Scientist: The target is a globin domain-containing protein from Rhodobacterales: MPVTHEQIALIRWSFDKLKPRIQPASTFFYEELFRLRPDLRPMFRTDDIAGQGMKFMTTLEAVLDYIETPQALAERIEELGQQHRRLGVTAEMFAPMEEALIETIRDGLDGDLGADVEAAWRAAYADLQAAMIDKGDIPEG

The starting binder is this nanobody, with each chain numbered sequentially: QVQLVESGGALVQPGGSLRLSCAASGFTFRIYLMRWYRQAPGKEREWVAGMVVDTNSPSYEDSVKGRFTISRDDARNTVYLQMNSLKPEDTAVYYCNVIGRDSYWGQGTQVTVSS

Predicted complex (target, then binder):
């Protein structure tokens, strides 16, 4: 189901609130992901905190840019998918990453994640996930 | 200081019309959405209509499509809800919601549809 204009506005709003807190948000995201899937920890460098923050911010910006201008970012989505494949990411890993992302946004909004904001991010993530799996030839796992 | 003031709620007969207004003041930051919600007695607050500010794009809950119209007056910094063909099921307190730096709510205005 395509992301609606109102959903895009809610995502932009929540991203703008999260952006000044991107480094603590990144830390929260990876710790939540590793709580759900401890086996994924070796796939990420834990000694480069600043680099993790930049990758997290770049990924969030890509999600937002993609839902706002999908034709303009087709090539970037392919590259993101290929990057995930090179890391060994499989399609089944997108579910725990989605849950970690939702909890990160909830924390960044001081626990006030409304059902409409959550639905907007899940819709955007589903679109991005489908595109990345397709364009990156990501295996089921 | 951000303030939202709703007005226009009244008692009307089924089939009647009302126009609700929400006057916004004190917004010194970007406004993303202006929305209308309603809450009937004993029920959860529900979304009715929204307006994406940057694109002037309206949206509506299915049960009010074709009957309600959301609009905005940039010069007055006001959002409106024109409600036509009102039904007893539309009886509720109607709230203005604005998404800006945070989520802001008005105090509400009572709409009662009764014969």
């Amino acid at each position: 189901m395509p992301v609606t204009h109102e959903q895009i506005a809610l995502i932009r709003w929540s991203f703008d609130k999260l952006k000044p807190r991107i480094q603590p948000a990144s830390t929260f995201f990876y710790e939540e992901l590793f709580r759900l899937r401890p086996d994924l920890r070796p796939m990420f460098r834990t000694d480069d905190i600043a680099g993790q923050g930049m990758k997290f911010m770049t990924t969030l910006e890509a999600v937002l840019d993609y839902i706002e201008t999908p034709q303009a970012l087709a090539e970037r989505i392919e590259e993101l998918g290929q990057q995930h494949r090179r890391l060994g990411v499989t399609a089944e890993m997108f579910a725990p990453m989605e849950e970690a992302l939702i909890e990160t946004i909830r924390d960044g909004l001081d626990g006030d994640l409304g059902a409409d904001v959550e639905a907007a991010w899940r819709a955007a993530y589903a679109d991005l996930q489908a595109a990345m799996i397709d364009k990156g030839d990501i295996p089921e796992g | 200081q951000v303030q939202l003031v709703e007005s226009g709620g009244a008692l009307v007969q089924p089939g009647g019309s009302l126009r609700l207004s929400c006057a916004a003041s004190g917004f010194t930051f970007r406004i993303y959405l202006m929305r209308w919600y309603r809450q009937a007695p004993g029920k959860e607050r529900e979304w009715v209509a929204g307006m994406v500010v940057d694109t002037n794009s309206p949206s509506y809950e299915d049960s009010v499509k074709g009957r309600f119209t959301i609009s905005r007056d940039d010069a007055r910094n006001t959002v409106y809800l024109q409600m036509n063909s009102l039904k007893p099921e539309d009886t509720a307190v109607y709230y203005c919601n604005v998404i800006g730096r945070d989520s802001y709510w008005g105090q509400g205005t009572q709409v009662t549809v009764s014969s």

All structures and outcomes here are predictions, untested by experiment.

Binder Ile99 rests against target Trp13, and binder Arg101 makes a backbone hydrogen bond to it. How is binding affected by Ile99 to Pro with Arg101 to Ala?

Colleague: Very negatively, in the prediction. No reliable bound arrangement emerges. Proline may distort the CDR3 loop, but the changes can't be judged separately.

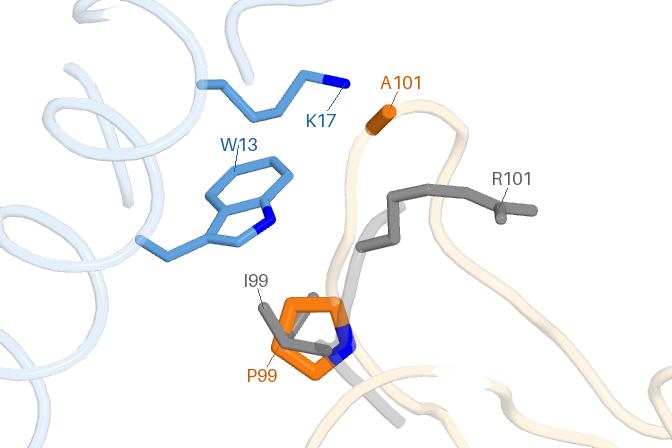
Ile99 to Pro and Arg101 to Ala, overlaid on the earlier pose, with old side chains gray, new ones orange, and target Trp13 and Lys17 blue. Each close-up shows one of several predicted models, with close polar atoms joined by dashes; the description keeps to bonds found in a majority of the models.

Scientist: Binder Tyr32 lies against target Arg12, Trp13 and Asp16, hydrogen bonding to the last, while binder Ser59 hydrogen bonds to target Glu6. Does Tyr32 to Asp with Ser59 to Gly retain less affinity than the baseline?

Colleague: Yes, far less is predicted, with no dependable placement. Lost packing, lost hydrogen bonds and repulsion from target Asp16 could all contribute.

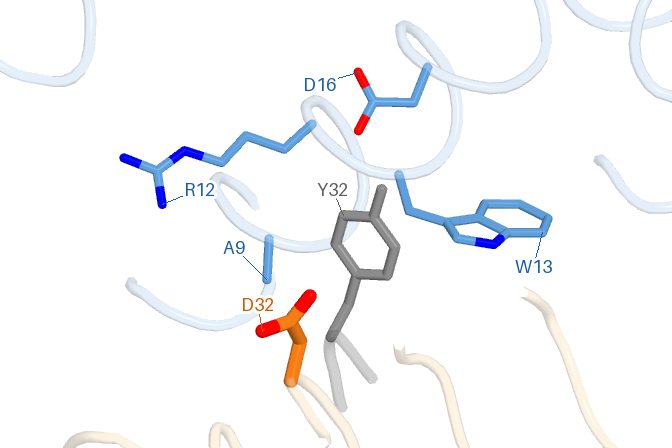
Tyr32 to Asp beside target Arg12, Trp13 and Asp16.

Scientist: Binder Ser103 only grazes target Trp13, the backbone bond partner of binder Arg101. Does Arg101 to Gly with Ser103 to Arg reduce affinity?

Colleague: No, predicted affinity increases, and this becomes the baseline. Arg103 lies against target Trp13, forms salt bridges with Asp112 and Asp116, and hydrogen bonds to the Leu113 backbone. Gly101 makes a backbone hydrogen bond to target Lys17. These gains apparently outweigh binder Asp102 losing its Lys17 salt bridge and sitting near the target's like-charged Asp112.

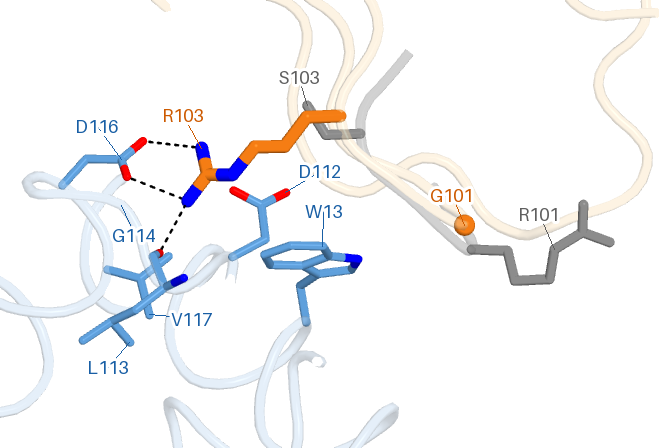
Arg101 to Gly and Ser103 to Arg, with target Trp13, Asp112, Leu113 and Asp116.

Scientist: So binder Arg103 reaches both the tryptophan and an acidic patch. Is binding enhanced by Arg103 to Leu?

Colleague: No, modelled binding is diminished. Leucine still touches target Trp13 but loses the salt bridges and hydrogen bond, suggesting those polar contacts matter. New packing of binder Val52 against target Glu6 doesn't compensate.

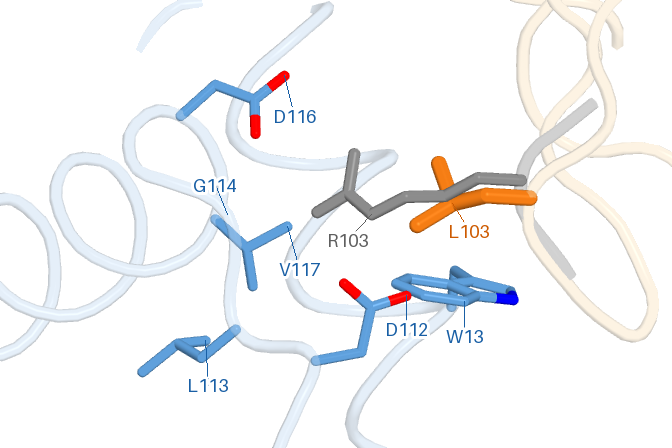
Arg103 to Leu near target Trp13, Asp112 and Asp116.

Scientist: Binder Tyr32 covers target Arg12, Trp13 and Asp16, and binder Leu33 meets target Glu6, Ala9 and Leu10. Could Tyr32 to Asn with Leu33 to Phe give a tighter hold?

Colleague: No, a far looser hold is expected, without a convincing complex. Asparagine offers less packing surface, and phenylalanine may crowd the target helix.

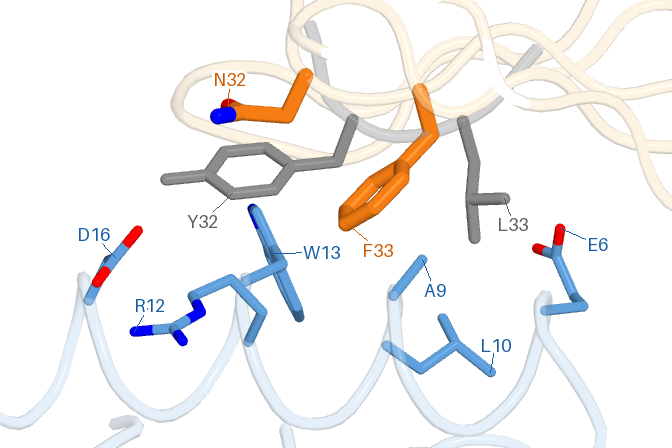
Tyr32 to Asn and Leu33 to Phe, with target Glu6, Leu10, Trp13 and Asp16.

Scientist: Binder Arg35 touches target Glu6 and forms salt bridges with it and Asp116. Is the Arg35 to His variant a weaker or stronger partner?

Colleague: Weaker, it appears from the prediction. Histidine touches and hydrogen bonds to Glu6, but is probably too short and too seldom charged to bridge the acids. Binder Val52 gains contact with target Glu6 as binder Trp47 loses it, and binder Gly100 loses its bond to target Trp13.

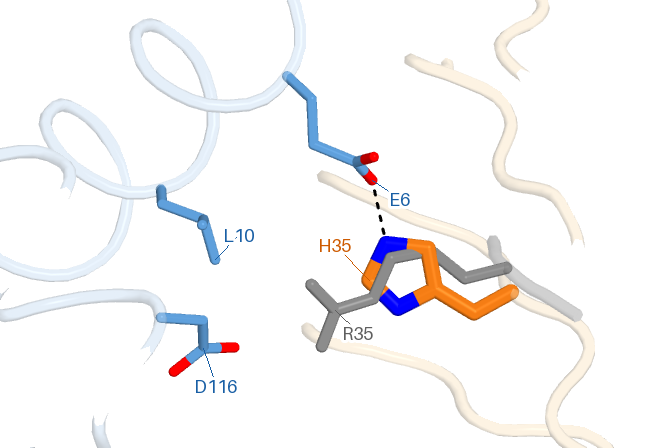
Arg35 to His, with target Glu6, Leu10 and Asp116.

Scientist: Binder Phe29 has no lasting contact with the target. How is binding affected by Phe29 to Asp?

Colleague: Positively, in the model, so the change joins the baseline. Asp29 has no lasting contact either, so the contacts don't explain the gain.

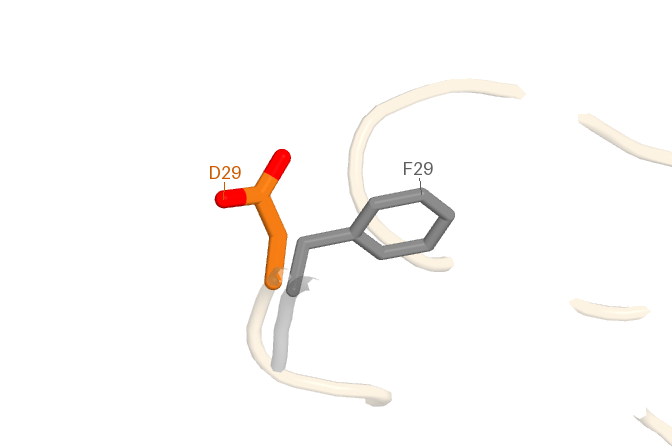
Phe29 to Asp, with no target residue close enough to draw.

Scientist: Return to binder Tyr32, against target Arg12, Trp13 and Asp16. Does Tyr32 to Asn alone retain less affinity than the baseline?

Colleague: Yes, it is predicted to retain less. Asparagine touches only Trp13, so the ring's breadth and the Asp16 hydrogen bond probably matter. CDR3 contacts shift too, with binder Arg103 trading its salt bridge to target Asp116 for further contact with Asp112.

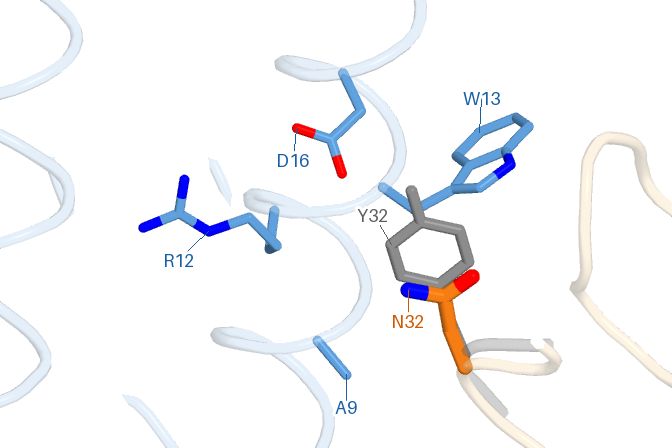
Tyr32 to Asn beside target Arg12, Trp13 and Asp16.

Scientist: Binder Leu33 sits against target Glu6 and Leu10, and binder Gly100 makes a backbone hydrogen bond to target Trp13. Is binding enhanced by Leu33 to Tyr with Gly100 to Arg?

Colleague: No, computed binding is greatly diminished, and the binder's position is uncertain. Both changes add bulk, so either might cause crowding.

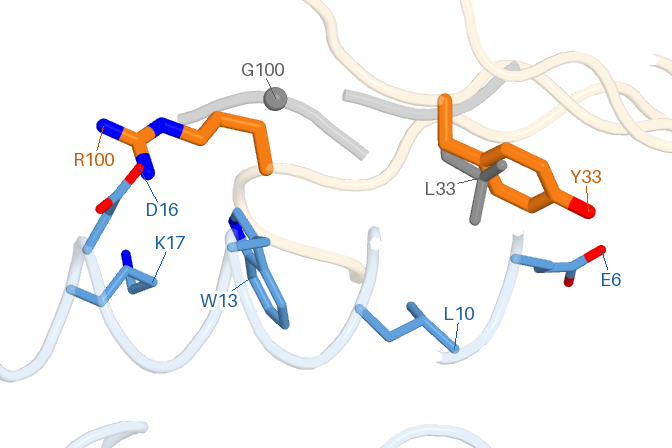
Leu33 to Tyr and Gly100 to Arg, overlaid on the earlier pose, with target Glu6, Leu10, Trp13 and Lys17.

Scientist: Binder Arg35 bridges target Glu6 and Asp116, while binder Ser57 touches target His5. Could Arg35 to Gly with Ser57 to Asn tighten the hold?

Colleague: No, the predicted hold is far looser, with no trustworthy arrangement. Losing the salt bridges is a plausible cause, though Asn57 may contribute.

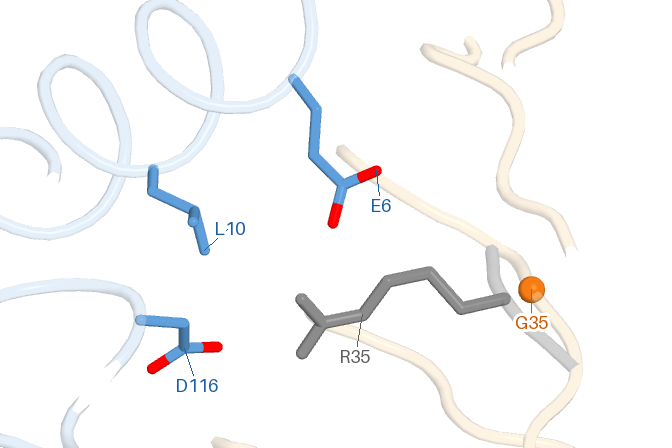
Arg35 to Gly, overlaid on the earlier pose, with target Glu6, Leu10 and Asp116.

Scientist: Binder Arg35 and Ser59 both engage target Glu6. Does Arg35 to Tyr with Ser59 to Gln make a weaker or stronger partner?

Colleague: Much weaker, the model suggests. Tyrosine touches and hydrogen bonds to Glu6 but forms no salt bridges, and glutamine only brushes it. Binder Trp47 also loses Glu6, and binder Arg30 loses its salt bridge to target Asp16. Neutral polar groups seem a poor substitute for charge here.

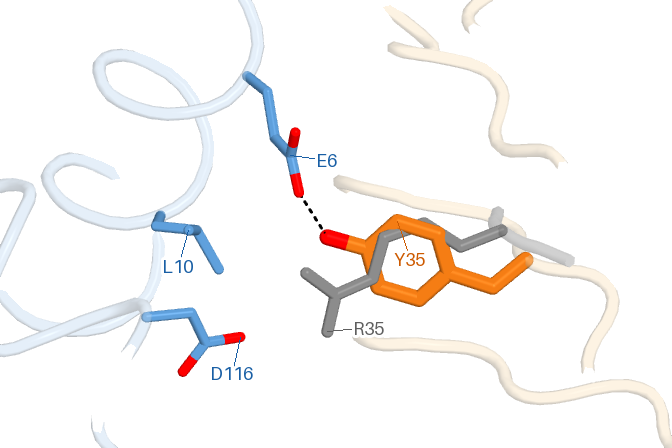
Arg35 to Tyr, with target Glu6, Leu10 and Asp116.

Scientist: Binder Ser57 rests on target His5. Does Ser57 to Ile reduce affinity?

Colleague: No, predicted affinity seems steady, and the baseline keeps serine. Isoleucine touches the same histidine, its extra hydrophobic surface apparently adding little.

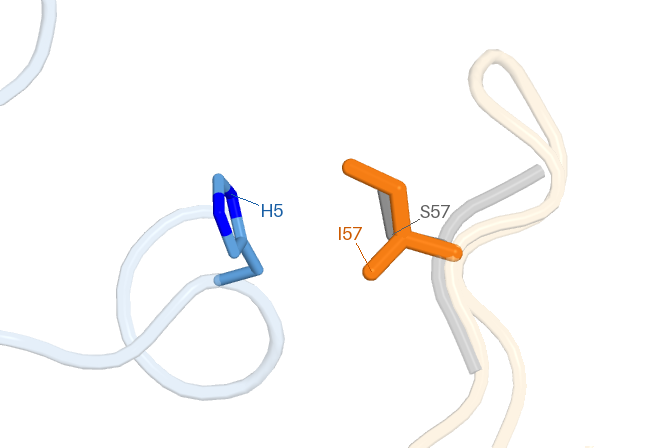
Ser57 to Ile beside target His5.

Scientist: With binder Arg35 at the target's acids and Ser57 at its His5, is binding enhanced by Arg35 to Phe with Ser57 to Ala?

Colleague: No, it is sharply diminished in the prediction, and no clear binding mode emerges. Phenylalanine can't form salt bridges, and position 57 tolerates isoleucine, so losing arginine is the likelier cause.

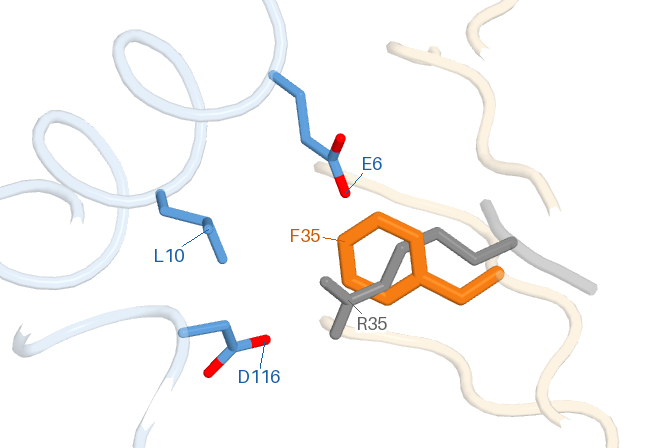
Arg35 to Phe, with target Glu6, Leu10 and Asp116.

Scientist: Binder Gly100 has that backbone hydrogen bond to target Trp13. Could Gly100 to Ser give a tighter hold?

Colleague: No, the modelled hold stays similar, and glycine remains. Serine keeps the bond, presumably because a small side chain leaves the backbone undisturbed.

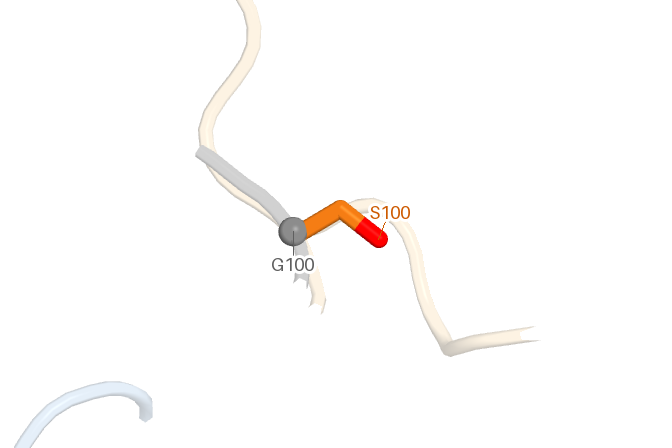
Gly100 to Ser, with no target residue close enough to draw.

Scientist: Binder Gly101 makes a backbone hydrogen bond to target Lys17. Is the Gly101 to Ile variant weaker or stronger?

Colleague: Apparently neither, by prediction, so the baseline stands. Isoleucine keeps that bond and adds a backbone bond to target Trp13, while binder Asp102 leaves target Asp112 and regains its Lys17 salt bridge. The contacts don't explain why no gain follows.

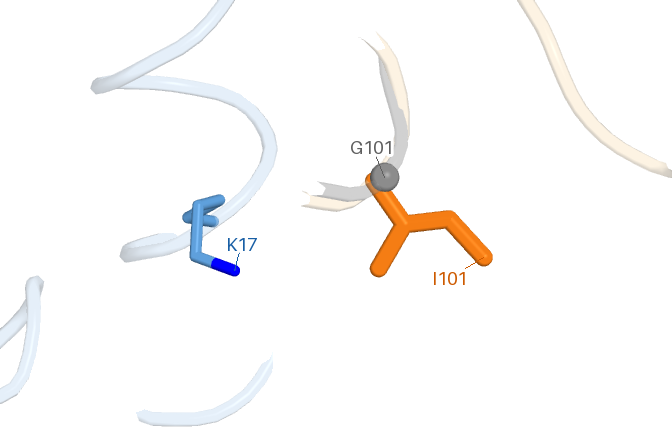
Gly101 to Ile beside target Lys17.

Scientist: Binder Asp102 sits near the like charge of target Asp112, while binder Arg103 engages target Trp13, Asp112, Leu113 and Asp116. How is binding affected by Asp102 to Val with Arg103 to Leu?

Colleague: Very negatively, as computed. Neither new residue keeps a stable target contact, and binder Trp47 loses its packing against target Glu6. Any relief from repulsion probably can't repay the loss of the arginine's contacts.

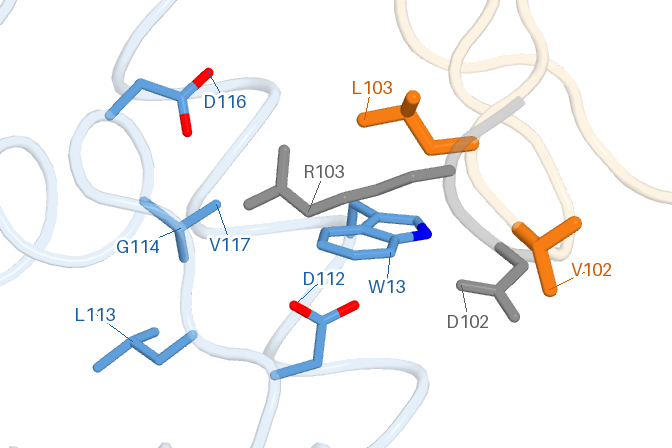
Asp102 to Val and Arg103 to Leu, with target Trp13, Asp112 and Asp116.

Scientist: Which design comes out best overall?

Colleague: The one carrying Phe29 to Asp, Arg101 to Gly and Ser103 to Arg. It is predicted to bind far better than the start, with moderate confidence in its interface: QVQLVESGGALVQPGGSLRLSCAASGFTDRIYLMRWYRQAPGKEREWVAGMVVDTNSPSYEDSVKGRFTISRDDARNTVYLQMNSLKPEDTAVYYCNVIGGDRYWGQGTQVTVSS

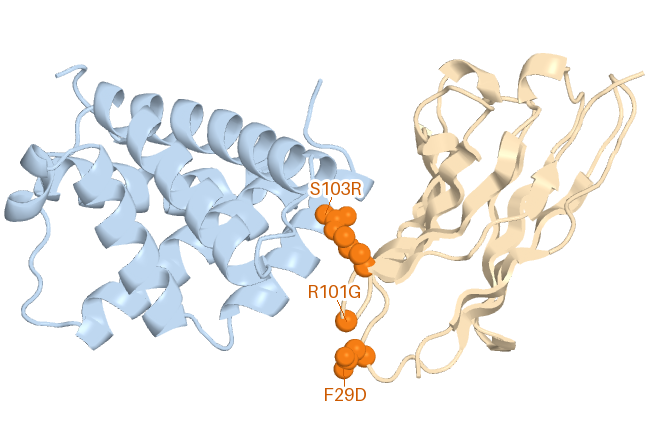
The final complex, with the target pale blue, the binder pale orange and the changed side chains as orange spheres.

Scientist: What does this target want from a binder?

Colleague: The predictions favor long, positively charged side chains facing its acids: binder Arg35 for target Glu6 and Asp116, and binder Arg103 for target Asp112 and Asp116. They also favor tyrosine at binder position 32, a broad ring that covers target Trp13 and its neighbors while hydrogen bonding to Asp16.

Around these, binder Leu33, Val52 and Ile99 supply hydrophobic packing, binder Trp47 and Ser59 hydrogen bond to target Glu6, and binder Arg30 pairs with target Asp16, though no variant isolates their contributions. Aspartate is favored over phenylalanine at binder position 29 for unclear reasons. There is room for isoleucine at 57 or 101 and serine at 100, without a clear gain.

The predictions argue against replacing Arg35 or Arg103 with neutral residues, or shrinking Tyr32. Proline at 99 and bulky residues at 33 or 100 also look risky, though that evidence comes only from paired changes.